# Reshaping a nanobody against a TetR-like domain

Our target is a tetracycline repressor-like C-terminal domain-containing protein from Cytophagia: MEKEAKSPKAKTGAKKPQSADIRAKYKDHVLENGAAPSSFFLFAKSLKLKEEDLYEFYNSFESIEKGIWHDFVNSTIQAIESEKVYEEYSVREKLLAFYYTLIEELKRNRSYILWQMQAVKHPTTTPYFLKAFKSEFLSWANNLVIEGKDTDEIANRPFISDRYGEAMWVQTLFILNFWHKDESKGFEKTDAAIEKAVNLAFDLMGRGAVDSLLDLAKFIYQSKKEA

Our starting binder is this nanobody: EVQLVESGGGTVQPGGSLRLSCEVSGTIFFIYRGGWDRQAPGKQRELVATITAIGYTEYADSVKGRFAISRDKDKNTVYLEMNNLKPEDTAVYYCDVRLYSFSSSRFLHSWGQGTQVTVSS

Predicted structure:
Amino acid sequence: MEKEAKSPKAKTGAKKPQSADIRAKYKDHVLENGAAPSSFFLFAKSLKLKEEDLYEFYNSFESIEKGIWHDFVNSTIQAIESEKVYEEYSVREKLLAFYYTLIEELKRNRSYILWQMQAVKHPTTTPYFLKAFKSEFLSWANNLVIEGKDTDEIANRPFISDRYGEAMWVQTLFILNFWHKDESKGFEKTDAAIEKAVNLAFDLMGRGAVDSLLDLAKFIYQSKKEA
Amino acid sequence: EVQLVESGGGTVQPGGSLRLSCEVSGTIFFIYRGGWDRQAPGKQRELVATITAIGYTEYADSVKGRFAISRDKDKNTVYLEMNNLKPEDTAVYYCDVRLYSFSSSRFLHSWGQGTQVTVSS
């Protein structure tokens, strides 16, 4: 455990970069140059770090990119959970709040995101830079599913409802892809797409036509088994 | 329904300070962006400052370093601290809130009635 600095003398020199400073510098470099830095050595030099000091934070430009996207999801979750009335929201409302907050943060970083999304070939598969984002999202979303079952907003469907967090991830990929291609004023179409996608998700997860379909399937299966 | 109550406007001498408040109330809603606009006589409404749910702030160039936007999530109130006021800051200031209303299942981009700020000697 590193000792806290208790030096009586104020330090007036340059502050040591933190991981957030490294992520910010990387985004700036990409925006200024249209590409990742040419080498880890030169990038470390631009931070006034030795290369070995940079390796204590990140071991590749890809790991920096994962960190950038992880920060997007983590700050979104922290922001919505700090709302006074968050625990009064339904699970549907929590999911809406998540997407609207996430998209507002992504808007601030749009040029960087457009650059990074250029290499995405299959919008239904998780790009490498979203792997930490996905892990954090799934942890949060799976807790929403548990809550929704407890409040009866989400029907308990054995073996099916355990996968709803993963379905919400596919929805999240859809929303990200929709937004990054959205050319409407103020991204109005993305706002509508979020509302429609979440409404559909809860129509499917709640009690309704899906339960009628499952009842019919169960009846057909039981009838064959008894015959 | 969501309602906005603005306060804190008034008349002040050049170099003075004012603090505007916008209390947002109503049924359950989620504010994802708060802000302040202003409209001077004979001019178009302009964005002055914004704050996001994660706390990021942005300012018009004309007010950077003099104005500070903040939000109290416990009170659902958006503040604009205006320091070193100049005659050109004279305008009606509007609370500019973007929210999702859960009761109406709709986006709302809501403005308050406005509060007059006058900077004169």

The site is mostly helical. Target residues Ile80, Tyr89, Leu96, Ala97 and Tyr100 offer nonpolar surface, among charged residues such as Glu83, Glu104, Glu105, Arg108 and Glu195. The nanobody meets them with its CDR loops and a little framework.

Numbering runs sequentially along each chain, without an antibody scheme. Every structure and outcome we discuss is a computed prediction, with no laboratory measurement behind it. Each trial starts from the best design so far, which we call the baseline, and is compared with it.

## 1. Phe30Leu

We begin in CDR1 with Phe30Leu, and the modelled interface improves. The phenylalanine lies against target Ile80, Glu83, Tyr89, Ala97 and Thr101, whereas the leucine settles on target Ala97 and Tyr100. Notice that touching more residues need not mean fitting better. A smaller, branched hydrophobe may sit here more comfortably than a rigid ring. Leu30 joins the baseline.

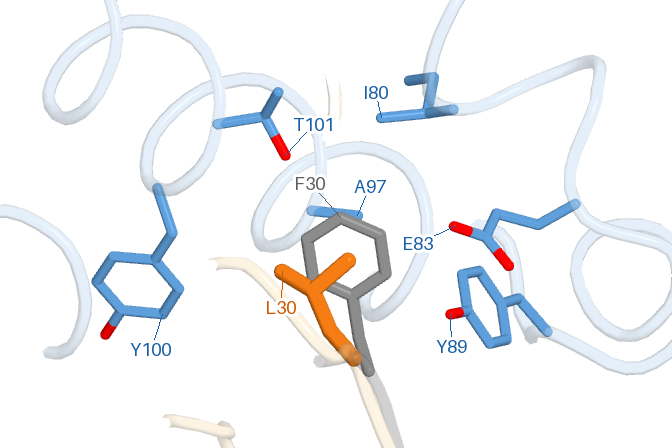
Phe30Leu among target Ile80, Tyr89, Ala97 and Tyr100, with the old side chain gray, the new one orange and target residues blue. Here and below, any dashes link polar atoms that lie close in one sampled model; a bond that most other predictions lack is treated as absent in the text.

## 2. Phe102Trp

With Phe102Trp in CDR3, the design ranks far lower. Phe102 rests on target Tyr89, Glu93 and Leu96, but with tryptophan the nanobody can no longer be placed reliably. The larger ring may be too bulky, although we have no trustworthy new contacts to check. We keep Phe102.

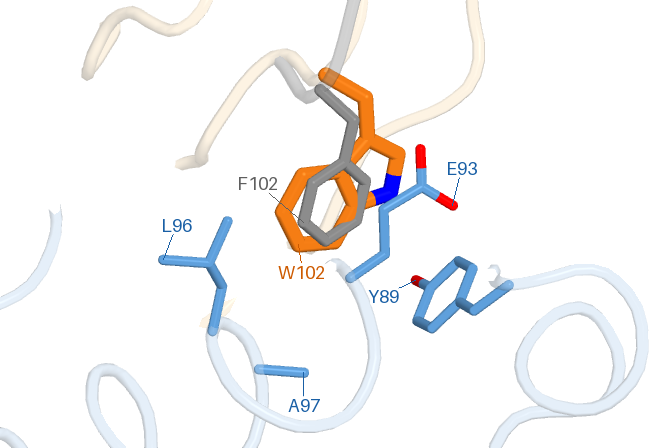
Phe102Trp beside target Tyr89, Glu93, Leu96 and Ala97.

## 3. Tyr56Phe and Ser105Asn

Pair Tyr56Phe in CDR2 with Ser105Asn in CDR3, and the modelled interaction gets much weaker. Either ring at position 56 leans on target Arg108. Ser105 only grazes target Arg92 and Glu195, and asparagine does likewise, also brushing Asn199.

The larger change is a shift of the whole nanobody. Its Tyr32 gains a hydrogen bond to target Asp191, while its Ile28 and Phe29 let go of target Tyr89. We cannot tell which mutation is responsible, and neither is kept.

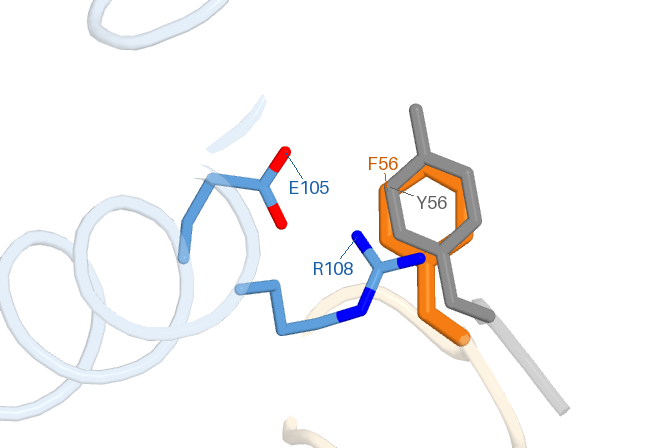
Tyr56Phe near target Glu105 and Arg108.

## 4. Thr52His and Ile54Lys

After Thr52His and Ile54Lys, both in CDR2, predicted affinity is far lower. In the baseline, Thr52 hardly reaches target Arg108, and Ile54 lies against target Ser75, Ala79 and Glu105. A lysine near a glutamate sounds attractive, yet the variant has no dependable placement. Crowding is one possible cause. The baseline stands.

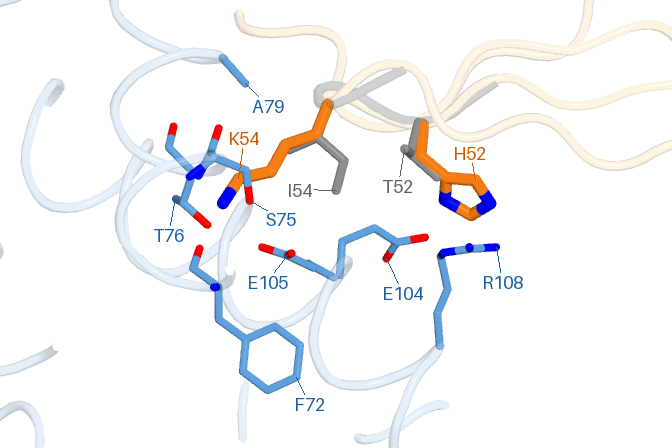
Ile54Lys and Thr52His, laid onto the baseline pose, near target Ser75, Ala79, Glu105 and Arg108.

## 5. Tyr56Phe, Glu58Arg and Tyr100Phe

This trial combines Tyr56Phe and Glu58Arg in CDR2 with Tyr100Phe in CDR3, and the modelled interface deteriorates sharply. Beforehand, Tyr56 touches target Arg108 and Glu58 has no regular partner. The binder's Tyr100 meets the target's own Tyr100 and hydrogen-bonds to target Glu195.

The mutations remove both hydroxyls and reverse a charge. The resulting pose is too uncertain to separate those effects, so we leave all three behind.

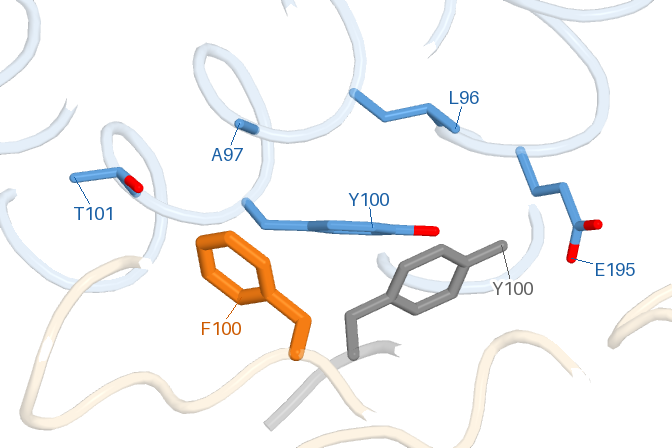
The binder's Tyr100Phe near target Leu96, Tyr100 and Glu195.

## 6. Phe29Ser and Ile54Ser

Phe29Ser in CDR1 and Ile54Ser in CDR2 give a design that ranks higher. Position 29 hydrogen-bonds to target Tyr89 through its backbone, which serine can do too. Position 54 trades its packing on target Ser75, Ala79 and Glu105 for a hydrogen bond to Glu105. Meanwhile, the bond to target Glu195 passes from binder Tyr100 to Ser105.

A small hydroxyl plausibly suits the acidic neighbor at position 54, but we cannot divide the credit. Both serines enter the baseline.

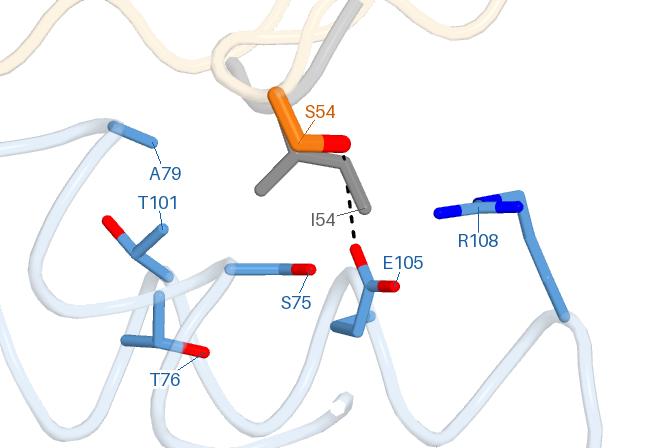
Ile54Ser beside target Ser75, Ala79 and Glu105.

## 7. Thr52Asp and Phe107Tyr

With Thr52Asp in CDR2 and Phe107Tyr in CDR3, predicted affinity is much lower. Locally, things look appealing. Asp52 turns a faint contact with target Arg108 into a salt bridge, and Tyr107 keeps the ring against target Tyr100 and Asp191 while adding a hydrogen bond to Asp191.

However, Asp52 also sits near the negative charge of target Glu105, and binder Arg33 loses its salt bridge to target Glu104. Those costs may outweigh the gains. Neither mutation carries forward.

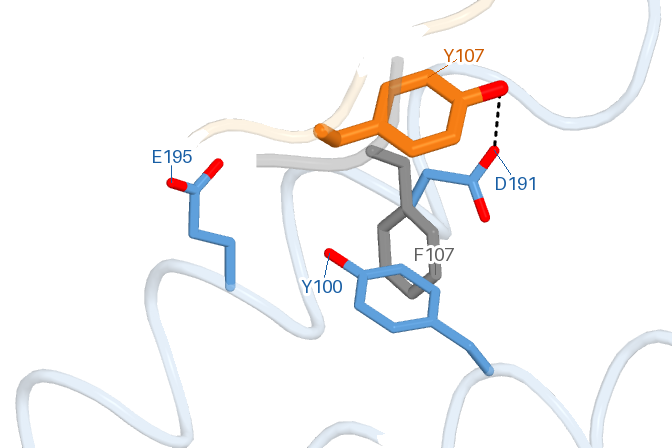
Phe107Tyr near target Tyr100, Asp191 and Glu195, with the old binder laid onto the new pose.

## 8. Tyr32His, Tyr100Leu and Phe102Met

Here Tyr32His in CDR1 accompanies Tyr100Leu and Phe102Met in CDR3, and the modelled interaction gets weaker. The nanobody shifts. Position 32 leaves target Glu104 for Ala97, Tyr100 and a hydrogen bond to Thr101. Binder position 100 moves from target Tyr100 to Tyr89, Glu93, Leu96 and Ala97. Met102 keeps target Tyr89 but exchanges Glu93 and Leu96 for Glu88.

The original rings may help hold the loops in place, though none is tested alone here. The baseline is unchanged.

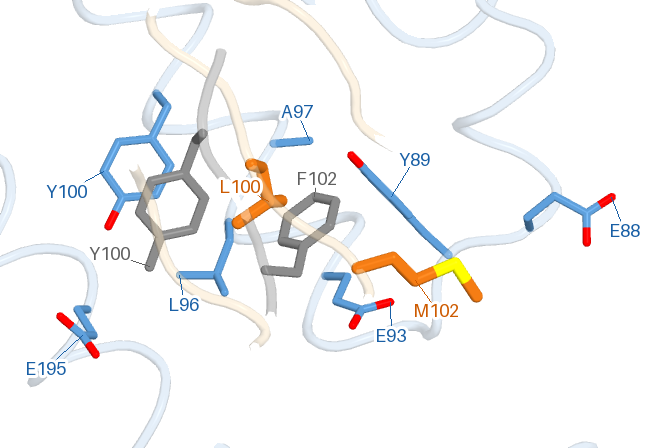
The binder's Tyr100Leu and Phe102Met around target Glu88, Tyr89, Glu93 and Leu96.

## 9. Leu30Tyr

Leu30Tyr returns a ring to this CDR1 position, and the design ranks lower. Leucine touches target Ala97 and Tyr100; tyrosine touches Tyr89 and Ala97 and hydrogen-bonds to Thr101. The nanobody also moves, and its Ile28 and Ser29 lose their hold on target Tyr89.

Leucine now outranks both phenylalanine and tyrosine, suggesting that this spot prefers a compact aliphatic side chain. Leu30 stays.

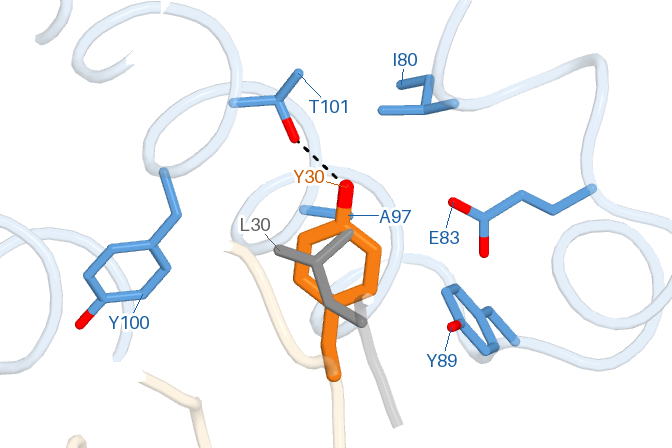
Leu30Tyr among target Tyr89, Ala97, Tyr100 and Thr101.

## 10. Ala53Gly, Ser54Met and Phe102Tyr

Take Ala53Gly and Ser54Met in CDR2 with Phe102Tyr in CDR3, and the modelled interface deteriorates badly. In the baseline, Ala53 skims target Ala79 and Thr101, Ser54 bonds to target Glu105, and Phe102 sits against target Tyr89, Glu93 and Leu96.

No convincing arrangement emerges for the variant. A looser backbone, the lost serine hydroxyl or a new hydroxyl on the ring could each contribute. We keep none of them.

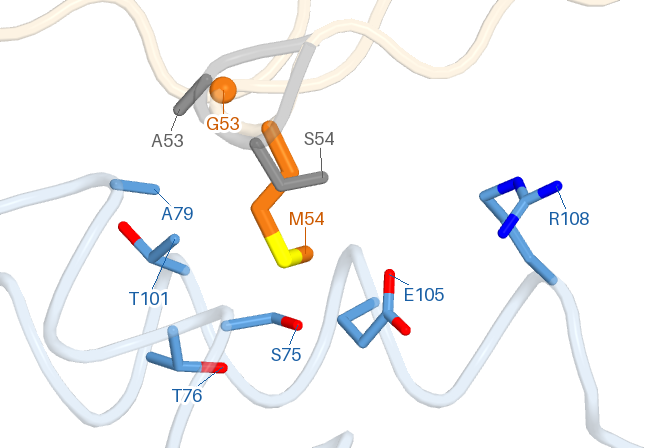
Ser54Met and Ala53Gly near target Ala79, Thr101 and Glu105.

## 11. Ser105His

With Ser105His alone in CDR3, predicted affinity is lower. Serine hydrogen-bonds to target Glu195. Histidine instead lies against target Arg92, bonds to it, and makes a backbone hydrogen bond to target Asn199. The pose shifts, again parting binder Ile28 and Ser29 from target Tyr89. The larger residue seems to find new partners at the expense of another loop, so we retain serine.

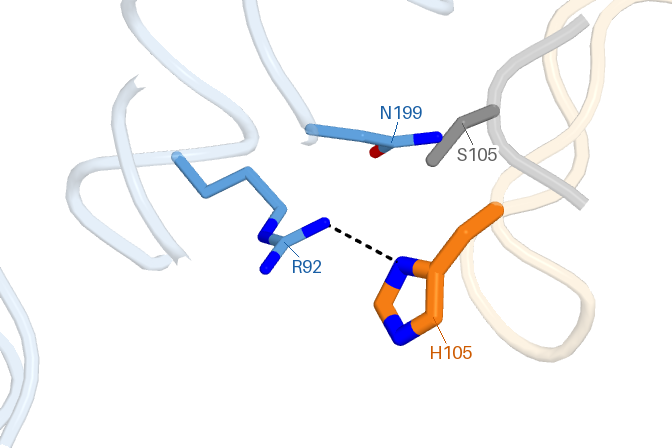
Ser105His with target Arg92 and Asn199, the old binder laid onto the new pose.

## 12. Arg33Gln and Ser105Thr

Arg33Gln in CDR1 and Ser105Thr in CDR3 make the modelled interaction far weaker. Arginine forms a salt bridge with target Glu104, whereas neutral glutamine finds no consistent partner. The nanobody adopts a different pose, with position 105 leaving target Glu195 for Ala79. Losing the charge pair is a plausible cause, though this trial cannot isolate it. Both mutations are dropped.

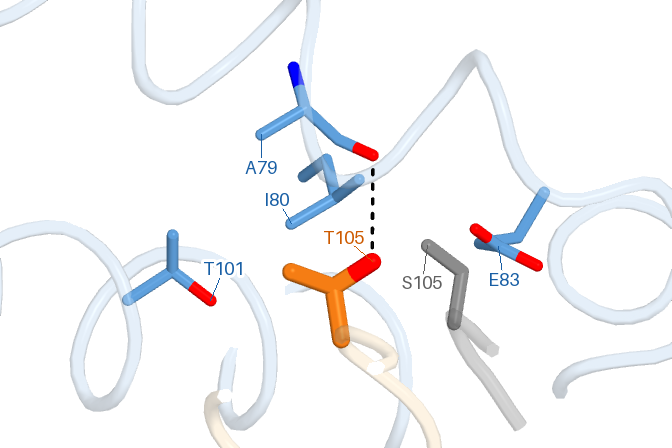
Ser105Thr near target Ala79, Ile80, Glu83 and Thr101, with the old binder laid onto the new pose.

## 13. Ile28Ser, Ser103Gly and Phe107Pro

Combine Ile28Ser in CDR1 with Ser103Gly and Phe107Pro in CDR3, and the modelled interface improves. Ile28 rests on target Val85, Glu88 and Tyr89. Serine keeps Val85, hydrogen-bonds to Glu88 and makes a backbone bond to Tyr89. Position 103, previously without a stable contact, gains a backbone bond to target Glu93, perhaps because glycine turns more freely. Proline preserves the phenylalanine's contacts with target Tyr100 and Asp191.

Binder Leu30 also moves from target Ala97 and Tyr100 to Ile80 and Glu83, gaining a backbone bond to target Tyr89 as Ser29 loses its own. Credit belongs to the set, and all three join the baseline.

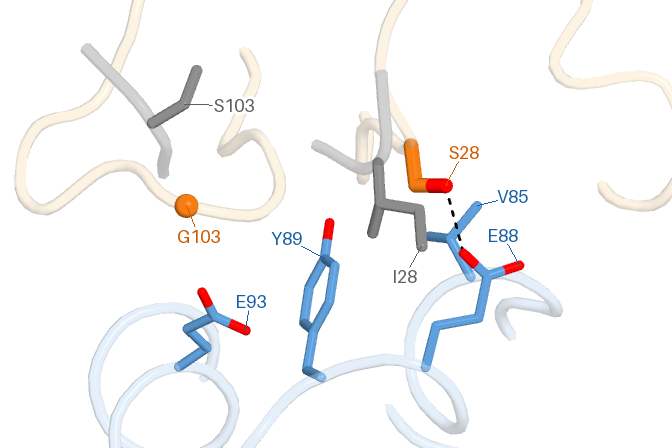
Ile28Ser and Ser103Gly with target Val85, Glu88, Tyr89 and Glu93.

## 14. Ser105Thr

Now Ser105Thr comes alone, and the design ranks about the same. Like serine, threonine touches and hydrogen-bonds to target Glu195 and makes a backbone bond to target Tyr100. That points toward Arg33Gln as the trouble in trial 12, although the baseline has changed since then. Ser105 remains.

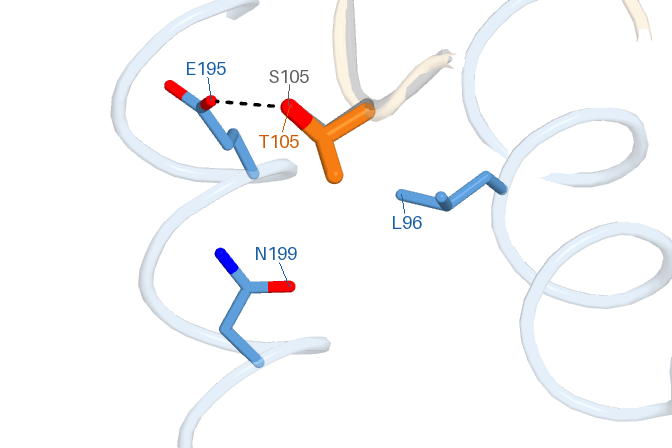
Ser105Thr beside target Leu96, Glu195 and Asn199.

## 15. Tyr56Leu

Tyr56Leu in CDR2 leaves predicted affinity essentially unchanged. Leucine lies against target Arg108, as tyrosine does. Binder Thr50 and Thr52 gain contacts with that arginine, while binder Arg33 brings a like charge near it. These effects may cancel, and the ring appears dispensable. The baseline keeps Tyr56.

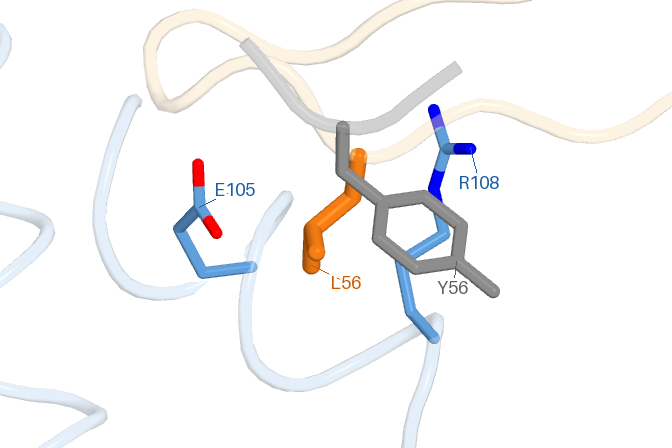
Tyr56Leu near target Glu105 and Arg108.

## 16. Arg98Thr

With Arg98Thr in CDR3, the design ranks far lower. Arg98 forms a salt bridge with target Glu104, despite sitting close to the positive target Lys107. Threonine has neither the charge nor the reach, and the nanobody's placement becomes uncertain. We can infer that the bridge probably outweighs the nearby repulsion. Arg98 stays.

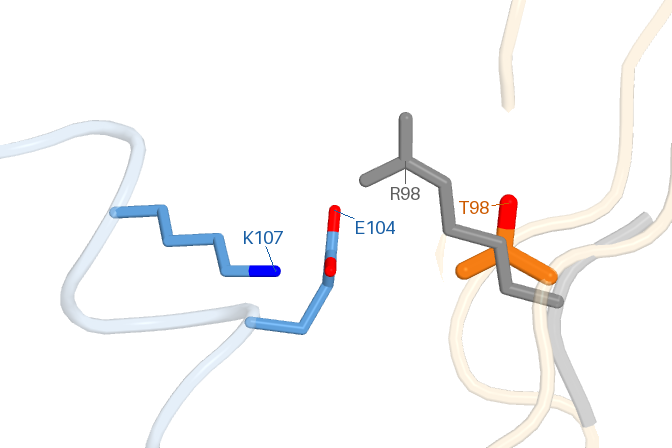
Arg98Thr, laid onto the baseline pose, near target Glu104 and Lys107.

## What this target wants

The best design comes from trial 13 and ranks far higher than the start. It carries Ile28Ser, Phe29Ser, Phe30Leu, Ile54Ser, Ser103Gly and Phe107Pro.

Here is its sequence: EVQLVESGGGTVQPGGSLRLSCEVSGTSSLIYRGGWDRQAPGKQRELVATITASGYTEYADSVKGRFAISRDKDKNTVYLEMNNLKPEDTAVYYCDVRLYSFGSSRPLHSWGQGTQVTVSS

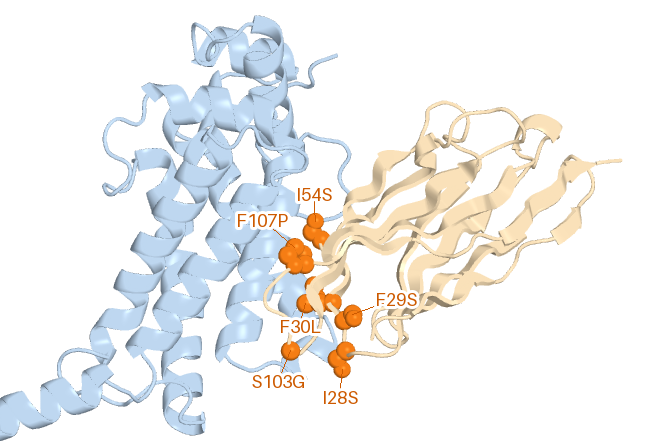
The final complex, with the target pale blue, the binder pale orange and side chains that differ from the start as orange spheres.

First, the predictions favor positive charge facing target Glu104, supplied by binder Arg33 and Arg98, with the more direct evidence for Arg98. Framework Arg71 and Lys73 pair with target Glu83, though no trial tests them.

Second, they favor well-sized hydrophobes around target Tyr89: leucine over an aromatic ring at binder position 30, and phenylalanine over tryptophan at 102. Binder Tyr32 and Tyr100 also pack against the site, but are changed only in combinations. Position 56 accepts tyrosine or leucine.

Third, they favor small hydroxyl side chains beside glutamates: binder Ser28 at target Glu88, Ser54 at target Glu105, and serine or threonine at 105 facing target Glu195. Ser28 and Ser54, like Ser29, Gly103 and Pro107, are supported only as members of groups.

What the predictions discourage is removing the arginines at 33 and 98, adding bulky rings at 30 or 105, enlarging the ring at 102, and possibly placing an acid near target Glu105. A new hydrogen bond tends to be a poor trade when it costs a salt bridge to target Glu104 or loosens CDR1's hold on target Tyr89.